# Nanobody swaps at a strand-rich surface of a nucleoside phosphorylase

The surface covered by the binder consisted mostly of β-strands and their adjoining loops, where aromatic side chains lay among polar and charged ones. It belonged to the pyrimidine/purine nucleoside phosphorylase of Geotalea uraniireducens.

Target sequence: MSEFKNVTIIREANVYFNGGVTSRTIIFDSGCKKTLGVMMPGDYEFNTGSAELMEILSGDLDVLLPGADSWQTIKGGESFDVPANAAFKLKVKSLTDYCCSFLD

Starting nanobody sequence: EVQLVESGGGLVQPGGSLRLSCAASGFTFSSYFMSWVRQAPGKGLEWIGRISPSGITDYNPSLKSLVTISRDNSKNTLYLQMNSLRAEDTATYYCAKEGPGTFLASPYDLDNLYWGQGTTVTVSS

A model of the two together, with the target as the first chain:
């Protein structure tokens, strides 16, 4: 089990797709931000400002990254990068727990 | 320069329907999430919903049964279909382009939107 210590948590949840994707924002002393979230099975699309690292803590999904010709399968313990200013699609196959890091 | 021009507003009777349009220019429309927001006279801003580049929609739960958002990427146009309109739906309706960083922003964070000029809908008998 991993943990974050001595962080600020924004109390209000981020809610997308009527609860299909939810998260909480974590702010570190450095000013860096991450989100900890859960995705229900479903099809989703998001866009980025900053580049993002998506770490899948548990679950099973396919991702279609910007410019990719095919979907990539991502399972618990794996991760993927999303470029800045891009859109990506997710096909979440099972309840998925994730951490998103914003790479400025 | 980003430009968003709403049209299709006007006077409509209660129970009526109306379709709003938003012509977009100055950015790659097909690459961005787009939103509709409204402001009733004397009230705060109310987020209606958004649509992804590929057409996946996400609505304010209180309005979901009343509205449908669609887009035509070949015409750089965003649409809002409204049905069964009531007096309380009287408002100025704004087209909006989403800014970057959607995983950081709540869908209810109106500061992350780039706004059009608005079109006024009046629902009265």

All structures and effects on binding were computational predictions, not measurements. Each mutant was made from and compared with the best design so far, called the reference. Numbering ran sequentially along each chain and followed no antibody scheme.

## The central residues of CDR3

The swap F103V shrank an aromatic CDR3 residue whose contacts were unknown, because the starting nanobody could not be placed reliably on the target. Due to F103V, the predicted interaction was undermined, and the start remained the reference. The mutant's placement was also uncertain, so no contacts explained the result.

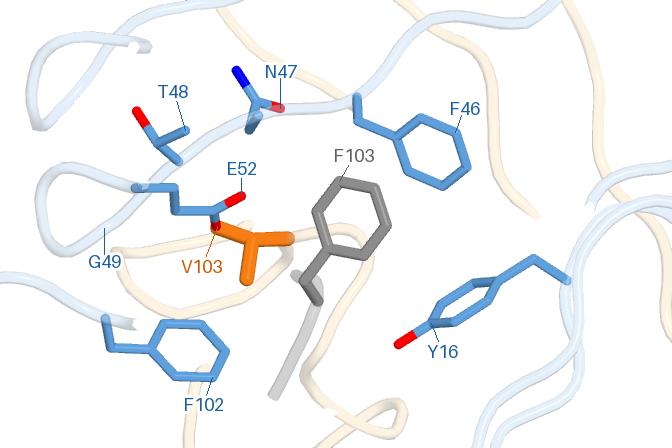
F103V is shown with target Y16, F46, N47 and F102, with the old side chain gray, the new one orange and target residues blue. The close-ups each come from a single predicted structure, whose polar contacts are dashed; a bond that most other predictions lack is treated as absent in the text.

P100G replaced a CDR3 proline, likewise without dependable contacts. This mutant was predicted to engage the target more strongly than the reference did, and it was carried forward. The binder now had a defined pose, in which G100 only grazed target N47, T48 and G49. Glycine probably helped by letting the loop adopt a suitable shape.

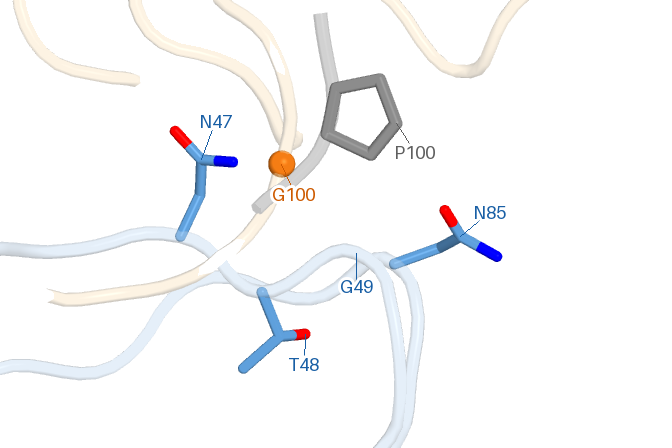
P100G is shown with target N47, T48, G49 and N85.

G101D/F103I/S106P altered three CDR3 positions. G101 had brushed target N47, T48, G49, E52 and F102, and S106 had hydrogen-bonded to the target's V15 backbone. F103 had rested against target V21, T35, F46, M54, Y98 and C100, its backbone bonding to N14, Y16 and S23. The predicted change in binding was a large increase, and the mutant became the reference.

D101 lay against target T48, G49 and F102 and bonded to the backbone of G49 and S50, though close to the like-charged E52. I103 kept the backbone bond to target Y16 and occupied a hydrophobic patch formed by F46, M54, Y98, C100 and F102, while P106 met target N14 and Y16. CDR2 gained contacts with target Y16, F17 and Y44 as CDR1 lost some with N47, N85 and A86. The gain could not be assigned to any one swap.

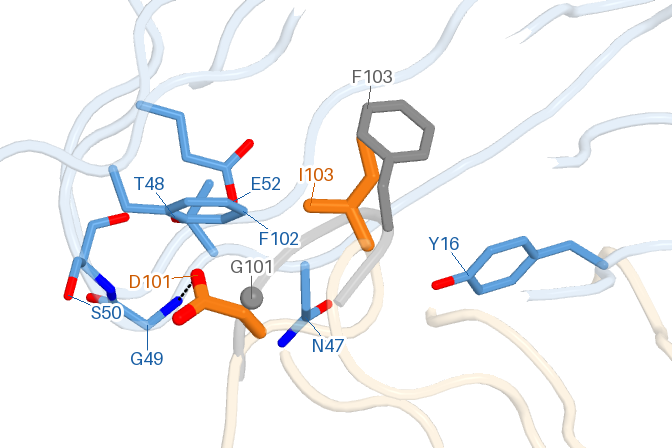
F103I and G101D are shown with target Y16, G49, S50, E52 and F102.

D101S removed the aspartate that bonded to the target's G49 and S50 backbone near E52. The swap weakened the modelled interaction and was dropped. S101 hydrogen-bonded to target E52 and still touched F102, but it lost the contacts with T48, G49 and S50, and binder D58 left target Y16. Serine was probably too short to hold the target loop, a cost that outweighed the relief of charge repulsion.

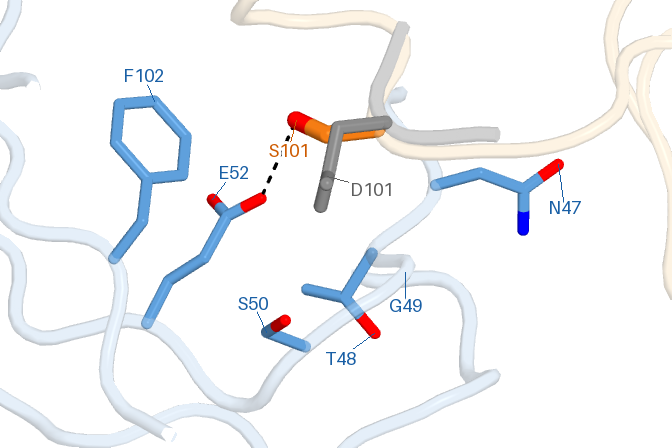
D101S is shown with target T48, G49, S50, E52 and F102.

D101N exchanged the same loop-binding aspartate for its neutral amide. This mutant was computed to engage the target more strongly than the reference did, and it took over that role. N101 preserved the aspartate's contacts and added a hydrogen bond to target E52, while the backbone of binder A105 gained one to target Y16. Asparagine apparently kept the necessary reach while offering the glutamate a donor instead of a negative charge.

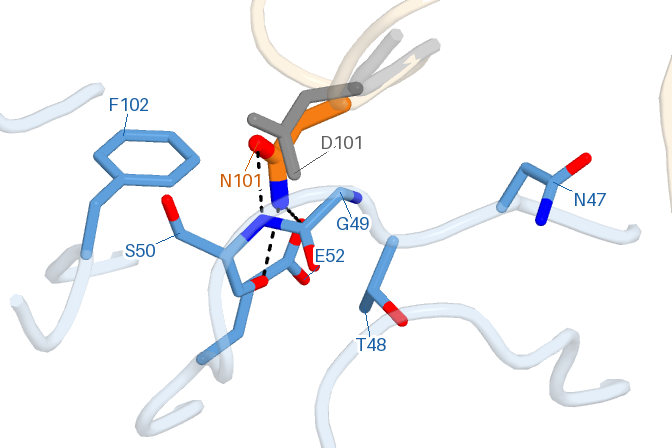
D101N is shown with target T48, G49, S50, E52 and F102.

## CDR3 and the neighbouring loops

S54R/L104S/P106H spanned CDR2 and CDR3. S54 had bonded to target E45 through side chain and backbone, L104 had leaned on target K33 and F102, and P106 on target N14 and Y16. Predicted binding showed a large decrease, and the swaps were discarded. No reliable pose remained. Lost hydrogen bonds and lost nonpolar contact were both plausible causes, but they could not be separated.

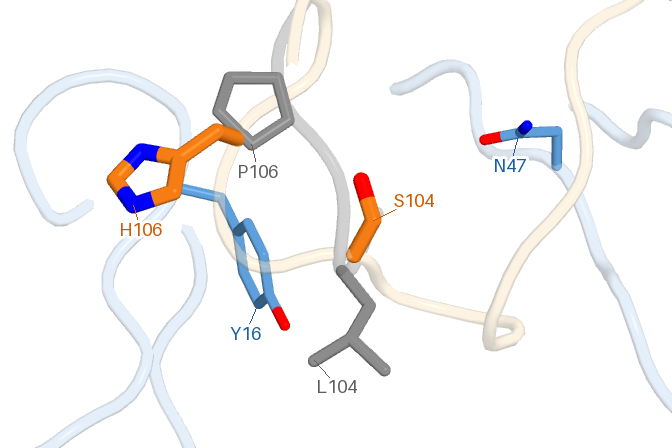
L104S and P106H are shown with target Y16 and N47, with the old binder laid onto the new pose.

P106G removed the CDR3 proline ring that sat against target N14 and Y16. Due to this swap, the predicted interaction was severely undermined, and proline was retained. G106 made a backbone hydrogen bond to target N14, and binder G100 and N101 gained contacts, but in CDR2, I56 parted from target Y44 and D58 from target F17. Proline probably supplied both a compact contact surface and a constraint on loop shape.

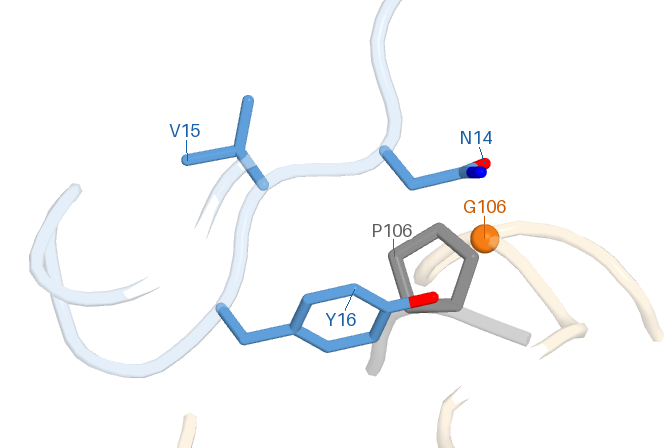
P106G is shown with target N14, V15 and Y16.

F33Y/D58E/N101Y involved every CDR. F33 in CDR1 had covered target E45, F46 and N47, D58 in CDR2 had contacted target Y16 and F17, and N101 had bonded to target G49, S50 and E52. The mutant was predicted to engage the target far less strongly than the reference did and was set aside. It could not be positioned with confidence. Tyrosine was unlikely to reproduce the asparagine's bonds, although the other swaps may also have contributed.

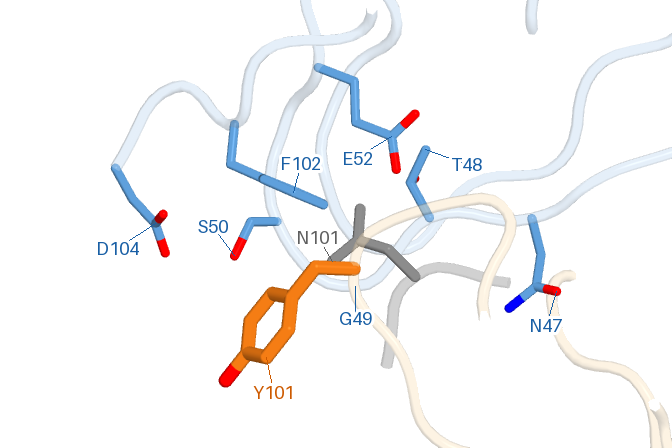
N101Y is shown with target T48, G49, S50, E52 and F102.

G100H added a side chain where CDR3 skimmed target N47, T48 and G49. The computed change in binding was a large decrease, so glycine stayed. H100 made only marginal contact, while binder S31 lost its bond to target N47, N101 its bond to target G49, and L104 its contact with target K33. Since glycine outperformed both proline and histidine, this position seemed to need small size or backbone freedom.

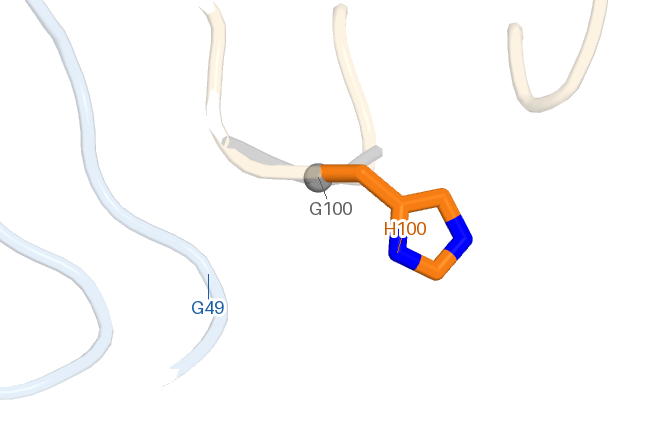
G100H is shown with target G49.

## The CDR2 side of the interface

P53Y replaced a CDR2 proline that rested on target E45. The swap greatly weakened the predicted interaction and was not kept. Y53 still met target E45, reached A87 and K89, and bonded to the F88 backbone. However, binder S54 lost its backbone bond to target E45, I56 its contact with target Y44, and T102 its packing against target N47. The extra reach probably came at the expense of the existing fit.

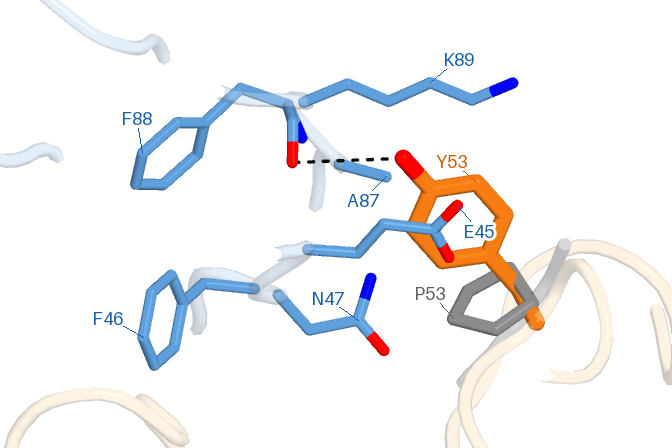
P53Y is shown with target E45, A87, F88 and K89.

R50E reversed the charge of a CDR2 residue in only faint contact with target Y16. In the model, this mutant engaged the target far less strongly than the reference did, and arginine was kept. E50 found no stable target partner, and the pose shifted: CDR1 gained contacts with target N85 and A86, while binder F33 lost target F46 and N47. The arginine's own contacts did not explain this, though it may have supported the surrounding loops.

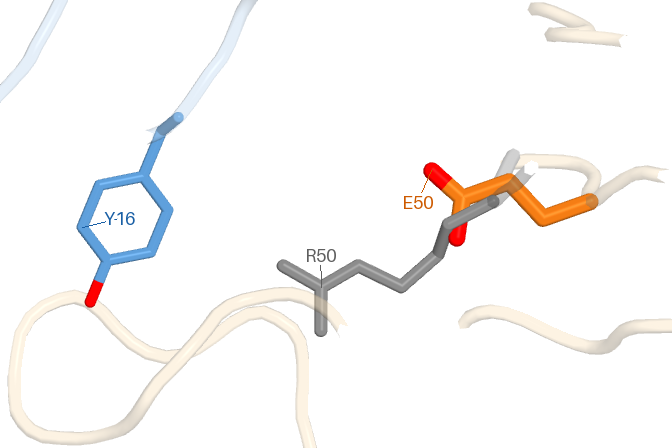
R50E is shown with target Y16.

## CDR3 around target Y16 and the hydrophobic patch

P106Y put a large aromatic residue in place of the proline adjoining target N14 and Y16. Expected binding fell sharply, leaving the reference unchanged. The mutant had no trustworthy placement. Taken with P106G, this suggested that bulk was no more able than flexibility to replace proline's shape.

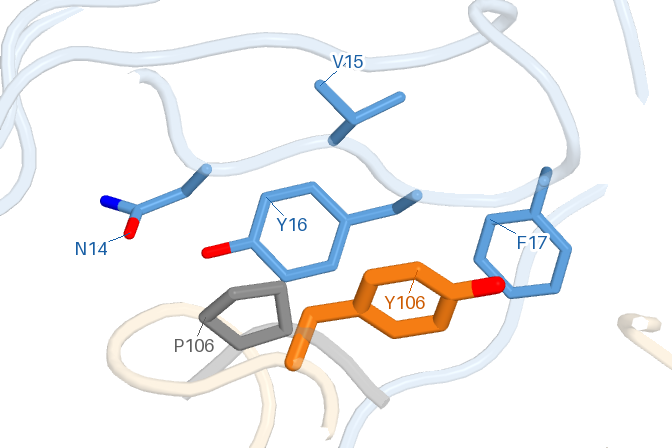
P106Y is shown with target N14, V15, Y16 and F17.

I103W enlarged the residue seated among target F46, M54, Y98, C100 and F102. Due to I103W, the modelled interaction was heavily undermined, and isoleucine remained. W103 left target C100, reached V21 and F88, and hydrogen-bonded to E52. Meanwhile binder N101 lost its bond to target E52 and its contact with T48, and binder F33 lost its backbone bond to target N47. Tryptophan probably crowded the site and competed with the asparagine.

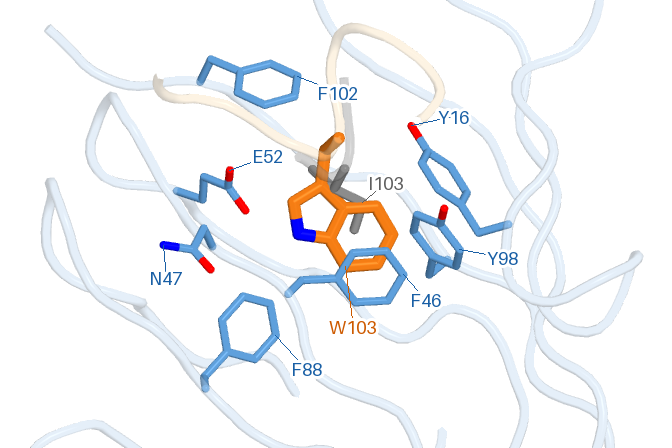
I103W is shown with target Y16, F46, E52, F88, Y98 and F102.

N101Y/L104F/Y108D ran along CDR3. N101 had bonded to target G49, S50 and E52, L104 had touched target K33 and F102, and Y108 had lain on target V15 while bonding to the backbone of A13 and V15. The mutant was predicted to engage the target far more weakly than the reference did and was rejected. Its pose was unresolved, so no single swap could be blamed, although the other mutant containing N101Y had fared similarly.

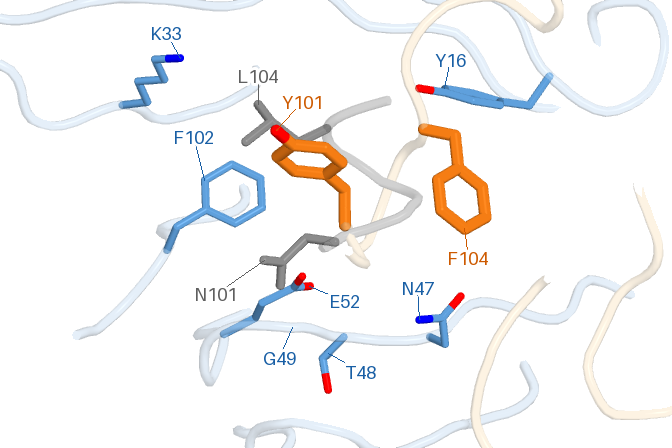
N101Y and L104F are shown with target K33, T48, G49, E52 and F102.

## The whole interface

The best design carried P100G/G101N/F103I/S106P, all in CDR3. Its interface was modelled with confidence, and its predicted binding was far better than that of the start.

Final sequence: EVQLVESGGGLVQPGGSLRLSCAASGFTFSSYFMSWVRQAPGKGLEWIGRISPSGITDYNPSLKSLVTISRDNSKNTLYLQMNSLRAEDTATYYCAKEGGNTILAPPYDLDNLYWGQGTTVTVSS

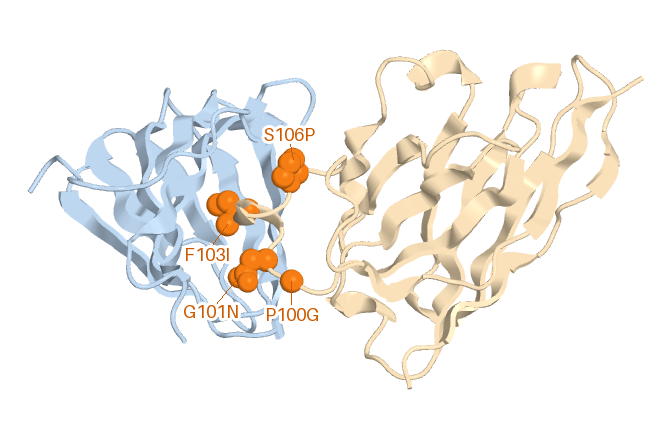
The final complex is shown with the target pale blue, the binder pale orange and the side chains that differ from the start as orange spheres.

The predictions favored a CDR3 with glycine at 100 and a neutral amide at 101, able to bond both to the target's G49–S50 backbone and to E52. At binder position 103, isoleucine suited the hydrophobic patch better than tryptophan did. At 106, proline against target N14 and Y16 was preferred to glycine or tyrosine.

The favored design also kept binder R50, with P53 beside target E45. Binder F33, S54, D58, L104 and Y108 carried further contacts, though none was tested alone. The predictions argued against a negative charge at binder position 50, serine or aspartate in place of N101, and bulky rings at 53, 100 or 106. Larger side chains that reached new target residues were disfavored when they displaced existing hydrogen bonds to target E45, N47 or E52.